Designing a nanobody against a helical face of ferredoxin

The site on this ferredoxin from Pseudomonadota posed a problem of mixed chemistry. Its helices placed acidic and basic side chains close to small alanines and serines, so a binder had to fit an uneven surface while compensating any charged groups that it shielded from water.

Target sequence: MLNEEMRACIDNCIACYRICTEMAANHCLERGGAHLEPDHYRTMLACAEICRSSAQLMMLGTPLHQYSCAACAEICETCADSCRDLDGMEDCVSACEACAASCRKMANA

Starting nanobody sequence: EVQLVESGGGLVQPGGSLRLSCAASGFNFSGYMMSWVRQAPGKGLEWVAVINSLSTYIDYVDSVKGRFTISRDNAKKSLYLQMNSLRAEDTAVYYCARPNLRGGYRSLDLDVRGQGTLVTVSS

Predicted starting complex, target first:
């Protein structure tokens, strides 16, 4: 049975996965320019992937999530930094901040 | 120039309340996680609370959970700390800060810190 803290982290990761995917595929493609800079765009895709995987590992109820959550925290912080200077990316920044914070806790739990 | 200016400190009796404010300028306030840290007399800096850019993630040091509430108003570029049920051990200079996220938000590696506002809890 999952505790409240892990459940919150799962929810943050699912939200971050959805937001990064939707914004990369829609907002960033429509805006072009800096929103499609390759390192930025690939960072968003990497963030979406690690968030999805971390949520899954936590839902499985094994301690294996610690490895993915450690990576997720770092990648989400990088993604938040990448999005922070781009117009219209506020939801992505906020979601990445929340996911990174909760994943850092879960990586050490 | 990035500036954080705290206000609202003062002398209060145990069990009392204070609300701290922080005015931010010189950066895109709404794009950053913000924190409160404090330094008790003769002691080191201690992390107190954090809030992310859109207030969807909030955390506190255990000693203040249930008594302190962090909040922000991005339109006013302001950060707040509502402090209730104050205790003598809450006596400190309180700083508004923009944390460096490398190493985690509880890190005392701060990108920017204000000048602080003194809170004294005494009979």
């Amino acid at each position: 049975m999952l505790n409240e803290e892990m459940r919150a982290c799962i929810d943050n990761c699912i939200a971050c996965y959805r937001i990064c995917t939707e914004m990369a595929a829609n907002h960033c493609l429509e805006r072009g320019g800096a929103h499609l800079e390759p390192d930025h765009y690939r960072t968003m895709l990497a963030c979406a992937e690690i968030c999805r995987s971390s949520a899954q590992l936590m839902m499985l109820g094994t301690p294996l999530h610690q490895y993915s959550c450690a990576a997720c925290a770092e990648i989400c912080e990088t993604c938040a930094d990448s999005c922070r200077d781009l117009d219209g990316m506020e939801d992505c920044v906020s979601a990445c901040e929340a996911c990174a914070a909760s994943c850092r806790k879960m990586a050490n739990a | 120039e990035v500036q954080l200016v705290e206000s609202g400190g003062g002398l209060v009796q145990p069990g009392g309340s204070l609300r701290l404010s922080c005015a931010a300028s010189g950066f895109n306030f709404s794009g950053y996680m913000m924190s409160w840290v404090r330094q008790a007399p003769g002691k080191g800096l201690e992390w107190v609370a954090v809030i992310n850019s859109l207030s969807t993630y909030i955390d506190y040091v255990d000693s203040v959970k249930g008594r302190f509430t962090i909040s922000r108003d991005n339109a006013k570029k302001s950060l707040y700390l509502q402090m209730n049920s104050l205790r003598a051990e809450d006596t400190a200079v309180y700083y508004c800060a923009r944390p460096n996220l490398r190493g985690g938000y509880r890190s005392l590696d701060l990108d920017v810190r204000g000048q602080g506002t003194l809170v004294t809890v005494s009979s």

All structures described here were computer models, and every effect on binding was predicted from them rather than measured. Residues are numbered sequentially along each chain, not by an antibody convention. Each variant was made from the working design, meaning the best one up to that point, and was compared with it.

1. The first variant changed asparagine 52 to histidine in the binder's CDR2 loop. Asn52 had hydrogen-bonded to both the backbone and side chain of target Ser94 and rested against Glu97. Predicted binding was severely impaired, and the starting design was kept. No reliable pose emerged, but the larger ring probably could not reproduce the amide's hydrogen-bond geometry.

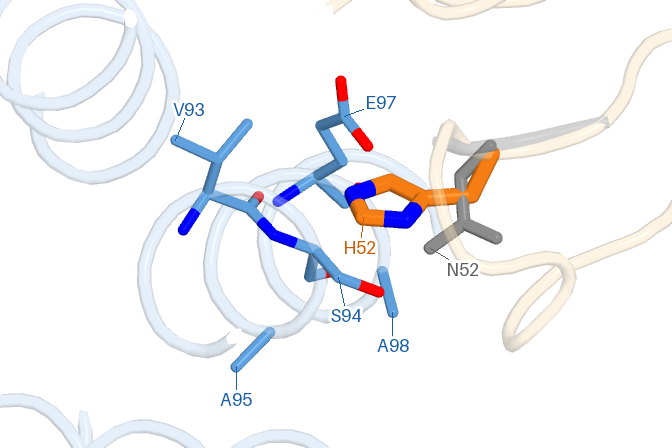
Asparagine 52 (gray) to histidine (orange), overlaid on the earlier pose, with target Ser94, Glu97 and Ala98 in blue. Only one of the repeated predictions is pictured each time, with dashes for its possible hydrogen bonds; some don't hold up in repeat predictions, and the text doesn't count them.

2. Leucine 54 to glycine removed a CDR2 side chain that lay against target Glu90 and Ser94. Relative to the working design, this did not appreciably alter the modelled association, and it was not adopted. The Gly54 backbone hydrogen-bonded to target Ser94, perhaps offsetting the lost packing.

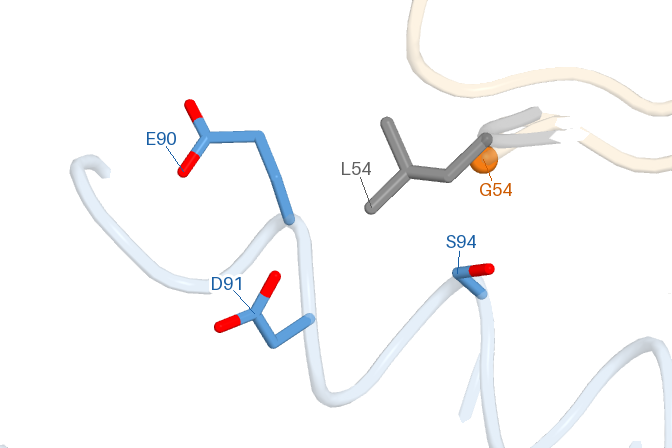
Leucine 54 to glycine, beside target Glu90, Asp91 and Ser94.

3. This variant combined aspartate 59 to tryptophan in CDR2 with glycine 104 to tyrosine in CDR3. Asp59 had formed a salt bridge with target Lys105, while Gly104 only grazed target Arg104. The pair reduced predicted binding and was dropped. The binder could not be placed with confidence; the lost charge pair or either bulky ring might have been responsible.

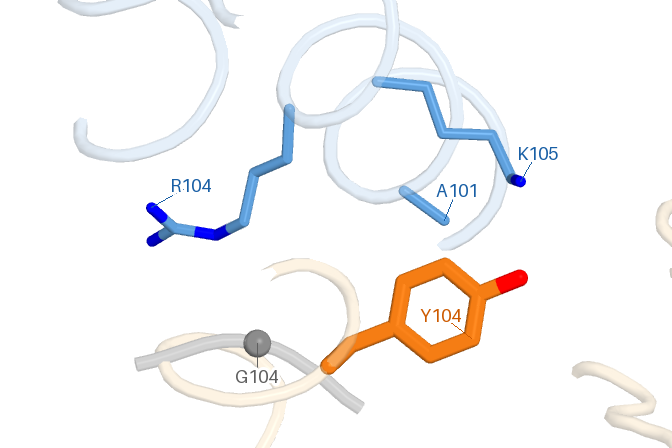
Glycine 104 to tyrosine, near target Ala101, Arg104 and Lys105.

4. Glycine 31 to glutamate in CDR1 came with arginine 106 to tryptophan in CDR3. The Gly31 backbone had hydrogen-bonded to target Arg84, and Arg106 had sat near the similarly charged target Lys105. Computed affinity increased, and this became the working design. Trp106 lay against target Arg104 and Lys105, plausibly replacing repulsion with packing. Glu31 kept the backbone bond and added contact with Arg84, though it approached the target's acidic Glu90. Binder Arg102 also gained a salt bridge to target Glu74. This variant alone could not apportion the credit.

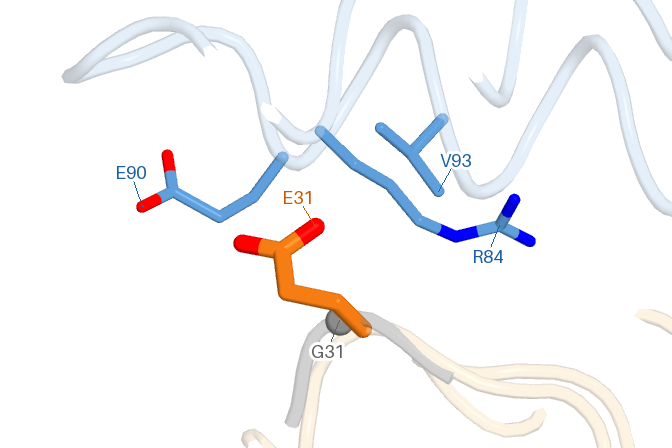
Glycine 31 to glutamate, with target Arg84, Glu90 and Val93.

5. Methionine 33 to phenylalanine altered a CDR1 residue that met target Glu97 through both packing and a backbone hydrogen bond. Binding was expected to fall sharply, so methionine stayed. There was no dependable pose to inspect, though a rigid ring may have failed to fit where a flexible chain could.

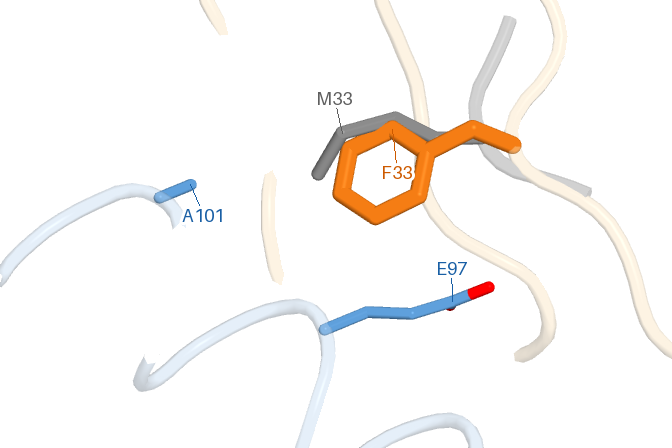
Methionine 33 to phenylalanine, near target Glu97 and Ala101.

6. Leucine 54 to glycine returned, now alongside glycine 104 to asparagine. Leu54 had rested on target Ser94, and Gly104 had made only marginal contact with target Arg104. The pair was expected to improve binding, and both were carried forward. The Gly54 backbone bonded to Ser94, Asn104 brushed target Arg104 and Asn108, and binder Arg102 lost its bridge to target Glu74. These contacts did not clearly explain the gain. The earlier neutrality of Gly54 pointed toward Asn104, but the background had since changed.

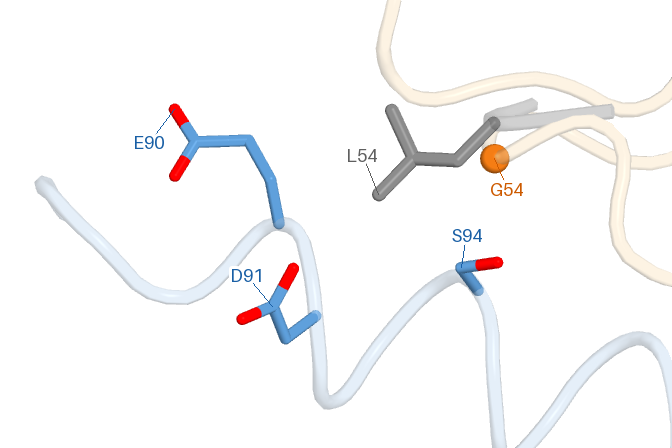
Leucine 54 to glycine, with target Glu90, Asp91 and Ser94.

7. Tryptophan 106 to arginine restored the original residue where the indole had covered target Arg104 and Lys105. Modelled binding was impaired, and tryptophan was retained. Arg106 again put positive charge beside Lys105, and binder Arg102 lost a backbone hydrogen bond to target Arg104. This reversal isolated the value of Trp106, whose ring probably suited the long hydrocarbon stems of the two basic residues.

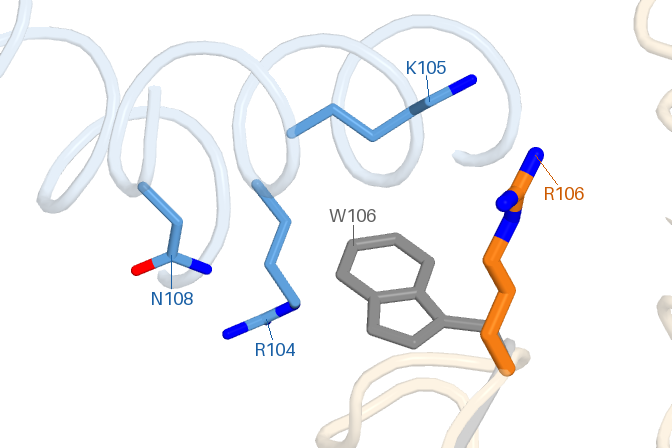
Tryptophan 106 to arginine, beside target Arg104, Lys105 and Asn108.

8. Leucine 101 to alanine shortened a CDR3 side chain that only skimmed target Glu77, Arg84 and Arg104. The substitution strengthened the predicted association and entered the working design. Binder Ala101 settled against Glu77 and made a backbone hydrogen bond to Arg104. Binder Arg102 gained a salt bridge to target Glu74 and a hydrogen bond to its backbone, while binder Tyr105 reached target Lys105. The smaller residue apparently let the loop seat more closely.

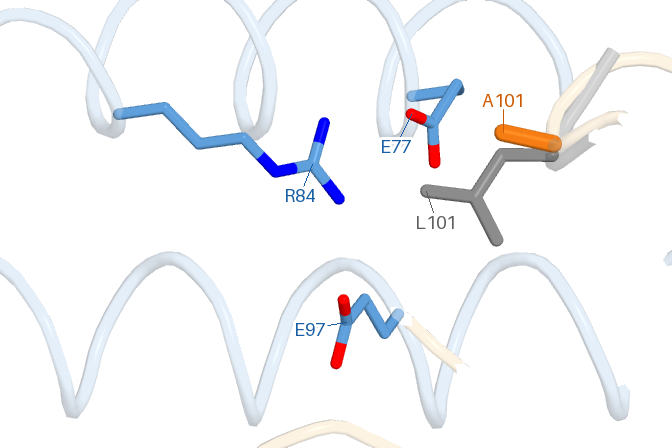
Leucine 101 to alanine, with target Glu77, Arg84 and Glu97.

9. Glycine 54 to histidine added a side chain where the binder's backbone bonded to target Ser94. It greatly reduced computed binding, and glycine remained. No trustworthy pose was found. Since leucine had been tolerated here, the ring's shape or polarity seemed a likelier cause than a strict need for glycine.

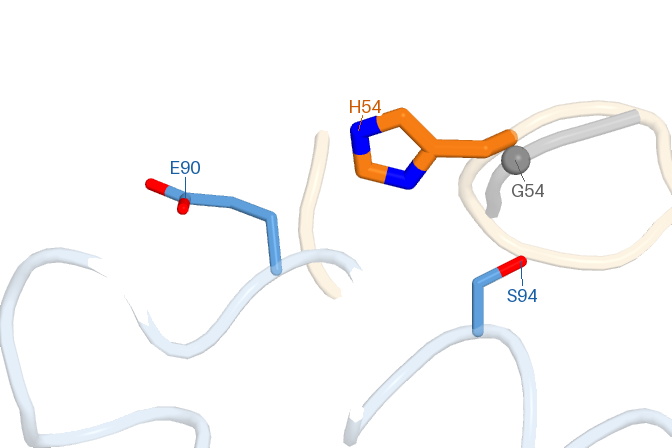
Glycine 54 to histidine, near target Glu90 and Ser94.

10. Asparagine 52 to tyrosine was paired with glycine 103 to glutamine. Asn52 had engaged target Ser94 and Glu97, and the backbone of Gly103, in CDR3, had bonded to target Arg104. Predicted affinity decreased steeply, and neither substitution was kept. The pose was uncertain. The result fitted the idea that position 52 accommodated rings poorly, although Gln103 might also have contributed.

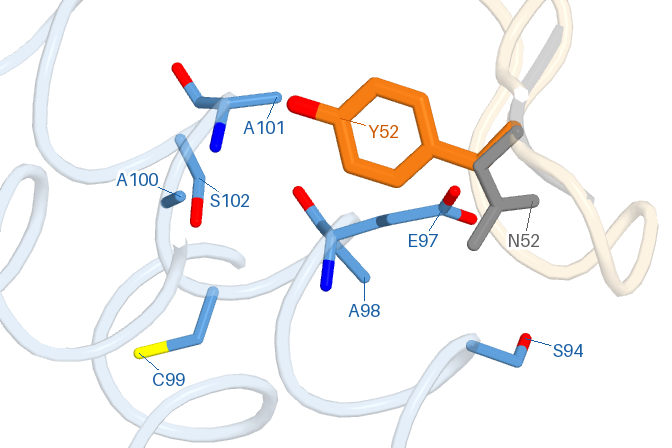
Asparagine 52 to tyrosine, overlaid on the earlier pose, with target Ser94, Glu97, Ala98 and Ala101.

11. Alanine 101 to phenylalanine replaced the binder residue that touched target Glu77 and bonded to Arg104. Binding was expected to decrease, so alanine stayed. Phe101 contacted target Glu77, Ala80, Arg84 and Glu97 but lost the backbone bond to Arg104. Touching more residues was not enough, possibly because the ring screened charged groups from water without offering them partners.

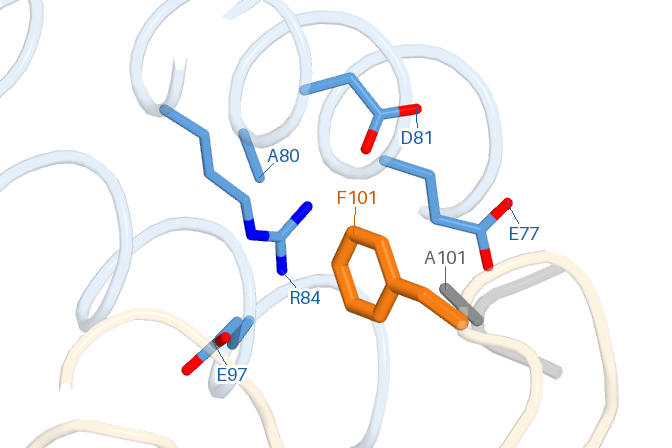
Alanine 101 to phenylalanine, among target Glu77, Ala80, Arg84 and Glu97.

12. Glutamate 31 to methionine changed the residue that bonded to and leaned on target Arg84 while lying near Glu90. This was expected to improve binding, and it became the working design. Met31 preserved both Arg84 contacts and also packed against target Glu90 and Val93, so the gain probably came from trading repulsion for nonpolar contact. Elsewhere, binder Ala101 lost its contacts with target Glu77 and Arg104, the backbone of binder Gly103 bonded to Glu77, and framework Lys65 approached the like charge of target Lys105.

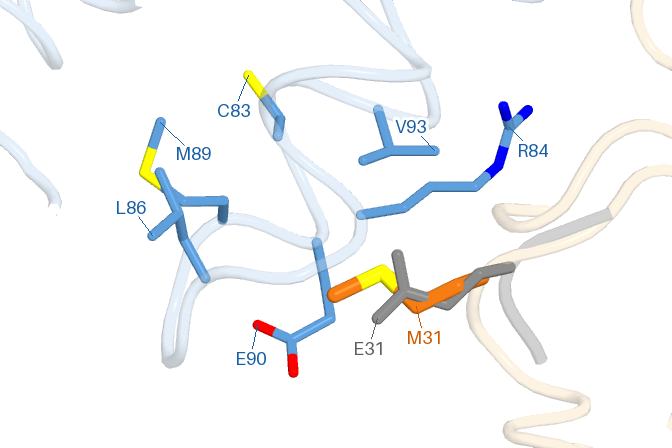
Glutamate 31 to methionine, with target Arg84, Glu90 and Val93.

13. Tyrosine 57 to aspartate replaced a CDR2 ring that lay across target Ala98, Ala101 and Ser102. Predicted binding was badly impaired, and the variant was set aside. No convincing pose resulted, but a short, charged side chain was presumably a poor cover for this largely nonpolar patch.

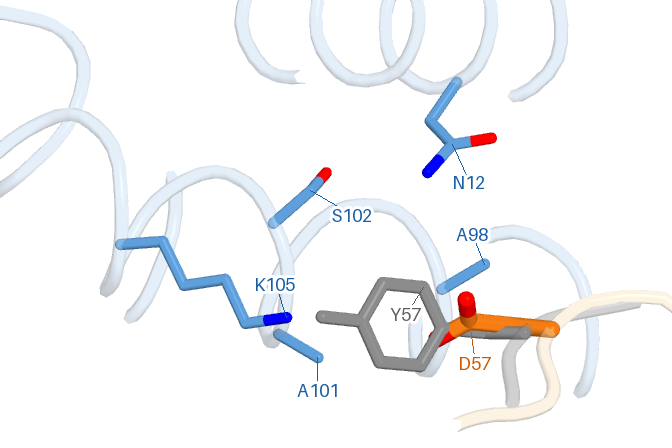
Tyrosine 57 to aspartate, near target Ala98, Ala101 and Ser102.

14. Tyrosine 57 to threonine put a small, neutral residue in place of the ring over those same three target residues. It weakened the modelled association, less drastically than aspartate had, and tyrosine was kept. Thr57 reached only target Ala98, and binder Trp106 lost contact with target Arg104. Binder Arg102 gained a salt bridge to target Glu77, binder Tyr105 hydrogen-bonded to target Lys105, and binder Lys65 no longer lay near that lysine. The lost packing apparently outweighed these benefits.

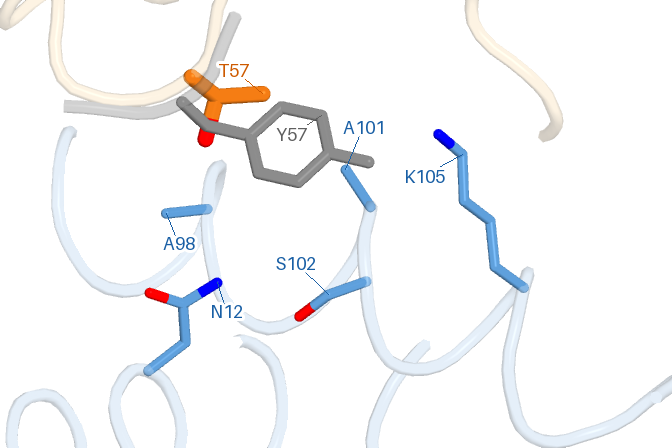
Tyrosine 57 to threonine, near target Ala98, Ala101 and Ser102.

15. Methionine 31 to glycine removed the side chain spanning target Arg84, Glu90 and Val93. This reduced predicted binding, so methionine remained. Gly31 kept only the backbone bond to Arg84. Because glycine was also uncharged, the result suggested that methionine contributed through its packing, beyond any relief of repulsion.

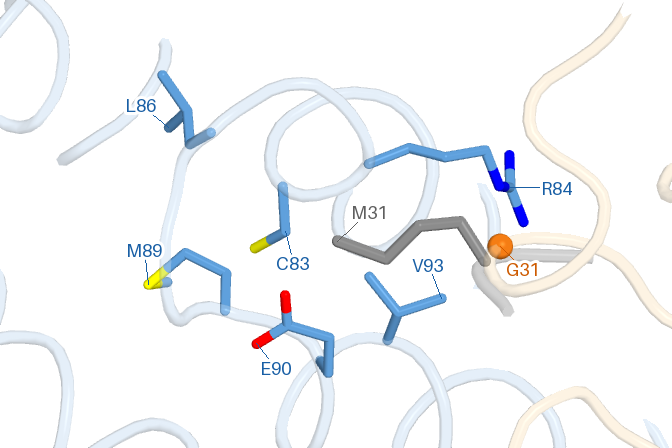
Methionine 31 to glycine, with target Arg84, Glu90 and Val93.

16. Serine 53 to aspartate altered a CDR2 residue that hydrogen-bonded to target Glu97 through both backbone and side chain. Computed affinity decreased greatly, and serine was retained. Although no reliable pose was obtained, aspartate would probably have removed a hydrogen-bond donor and set two negative charges together.

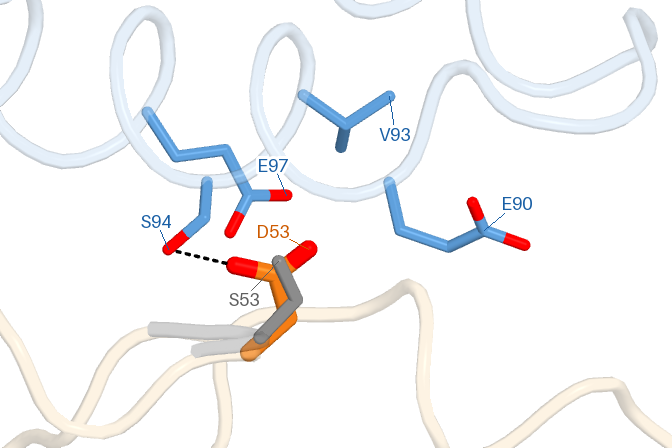
Serine 53 to aspartate, beside target Val93, Ser94 and Glu97.

The best design overall was variant 12, which had a confidently modelled interface and was predicted to bind far better than the starting nanobody. It carried glycine 31 to methionine, leucine 54 to glycine, leucine 101 to alanine, glycine 104 to asparagine and arginine 106 to tryptophan.

Final sequence: EVQLVESGGGLVQPGGSLRLSCAASGFNFSMYMMSWVRQAPGKGLEWVAVINSGSTYIDYVDSVKGRFTISRDNAKKSLYLQMNSLRAEDTAVYYCARPNARGNYWSLDLDVRGQGTLVTVSS

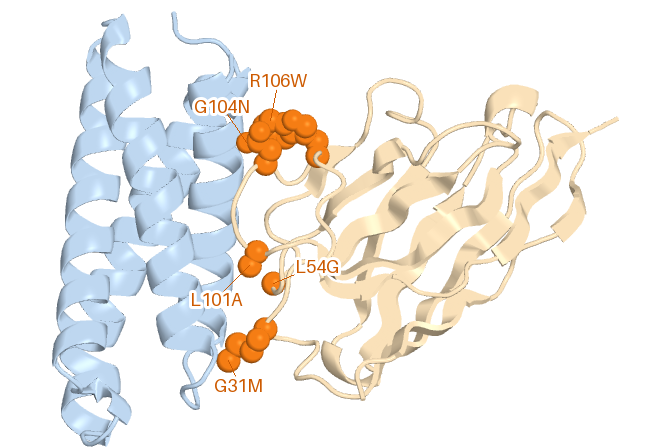
The final complex, with the target pale blue, the binder pale orange and side chains that differ from the start as orange spheres.

The predictions favored a closely fitted polar core around target Ser94 and Glu97. The binder supplied it through the small hydrogen-bonding side chains of Asn52, Ser53 and Thr56, the Gly54 backbone and a flexible Met33, although Thr56 was never varied. Around that core, they favored broad, uncharged side chains: Met31 against target Arg84, Glu90 and Val93, Tyr57 over the target's alanine patch, and Trp106 along target Arg104, Lys105 and Asn108. Salt bridges from binder Asp59 to target Lys105 and from binder Arg102 to target Asp81 also appeared in the final model, though neither was tested alone.

At binder position 101, the predictions preferred a small alanine to leucine or phenylalanine. They disfavored the rings tried at binder positions 33, 52 and 54, negative charge at 53 and 57, arginine at 106, and the loss of side-chain reach at 31 and 57.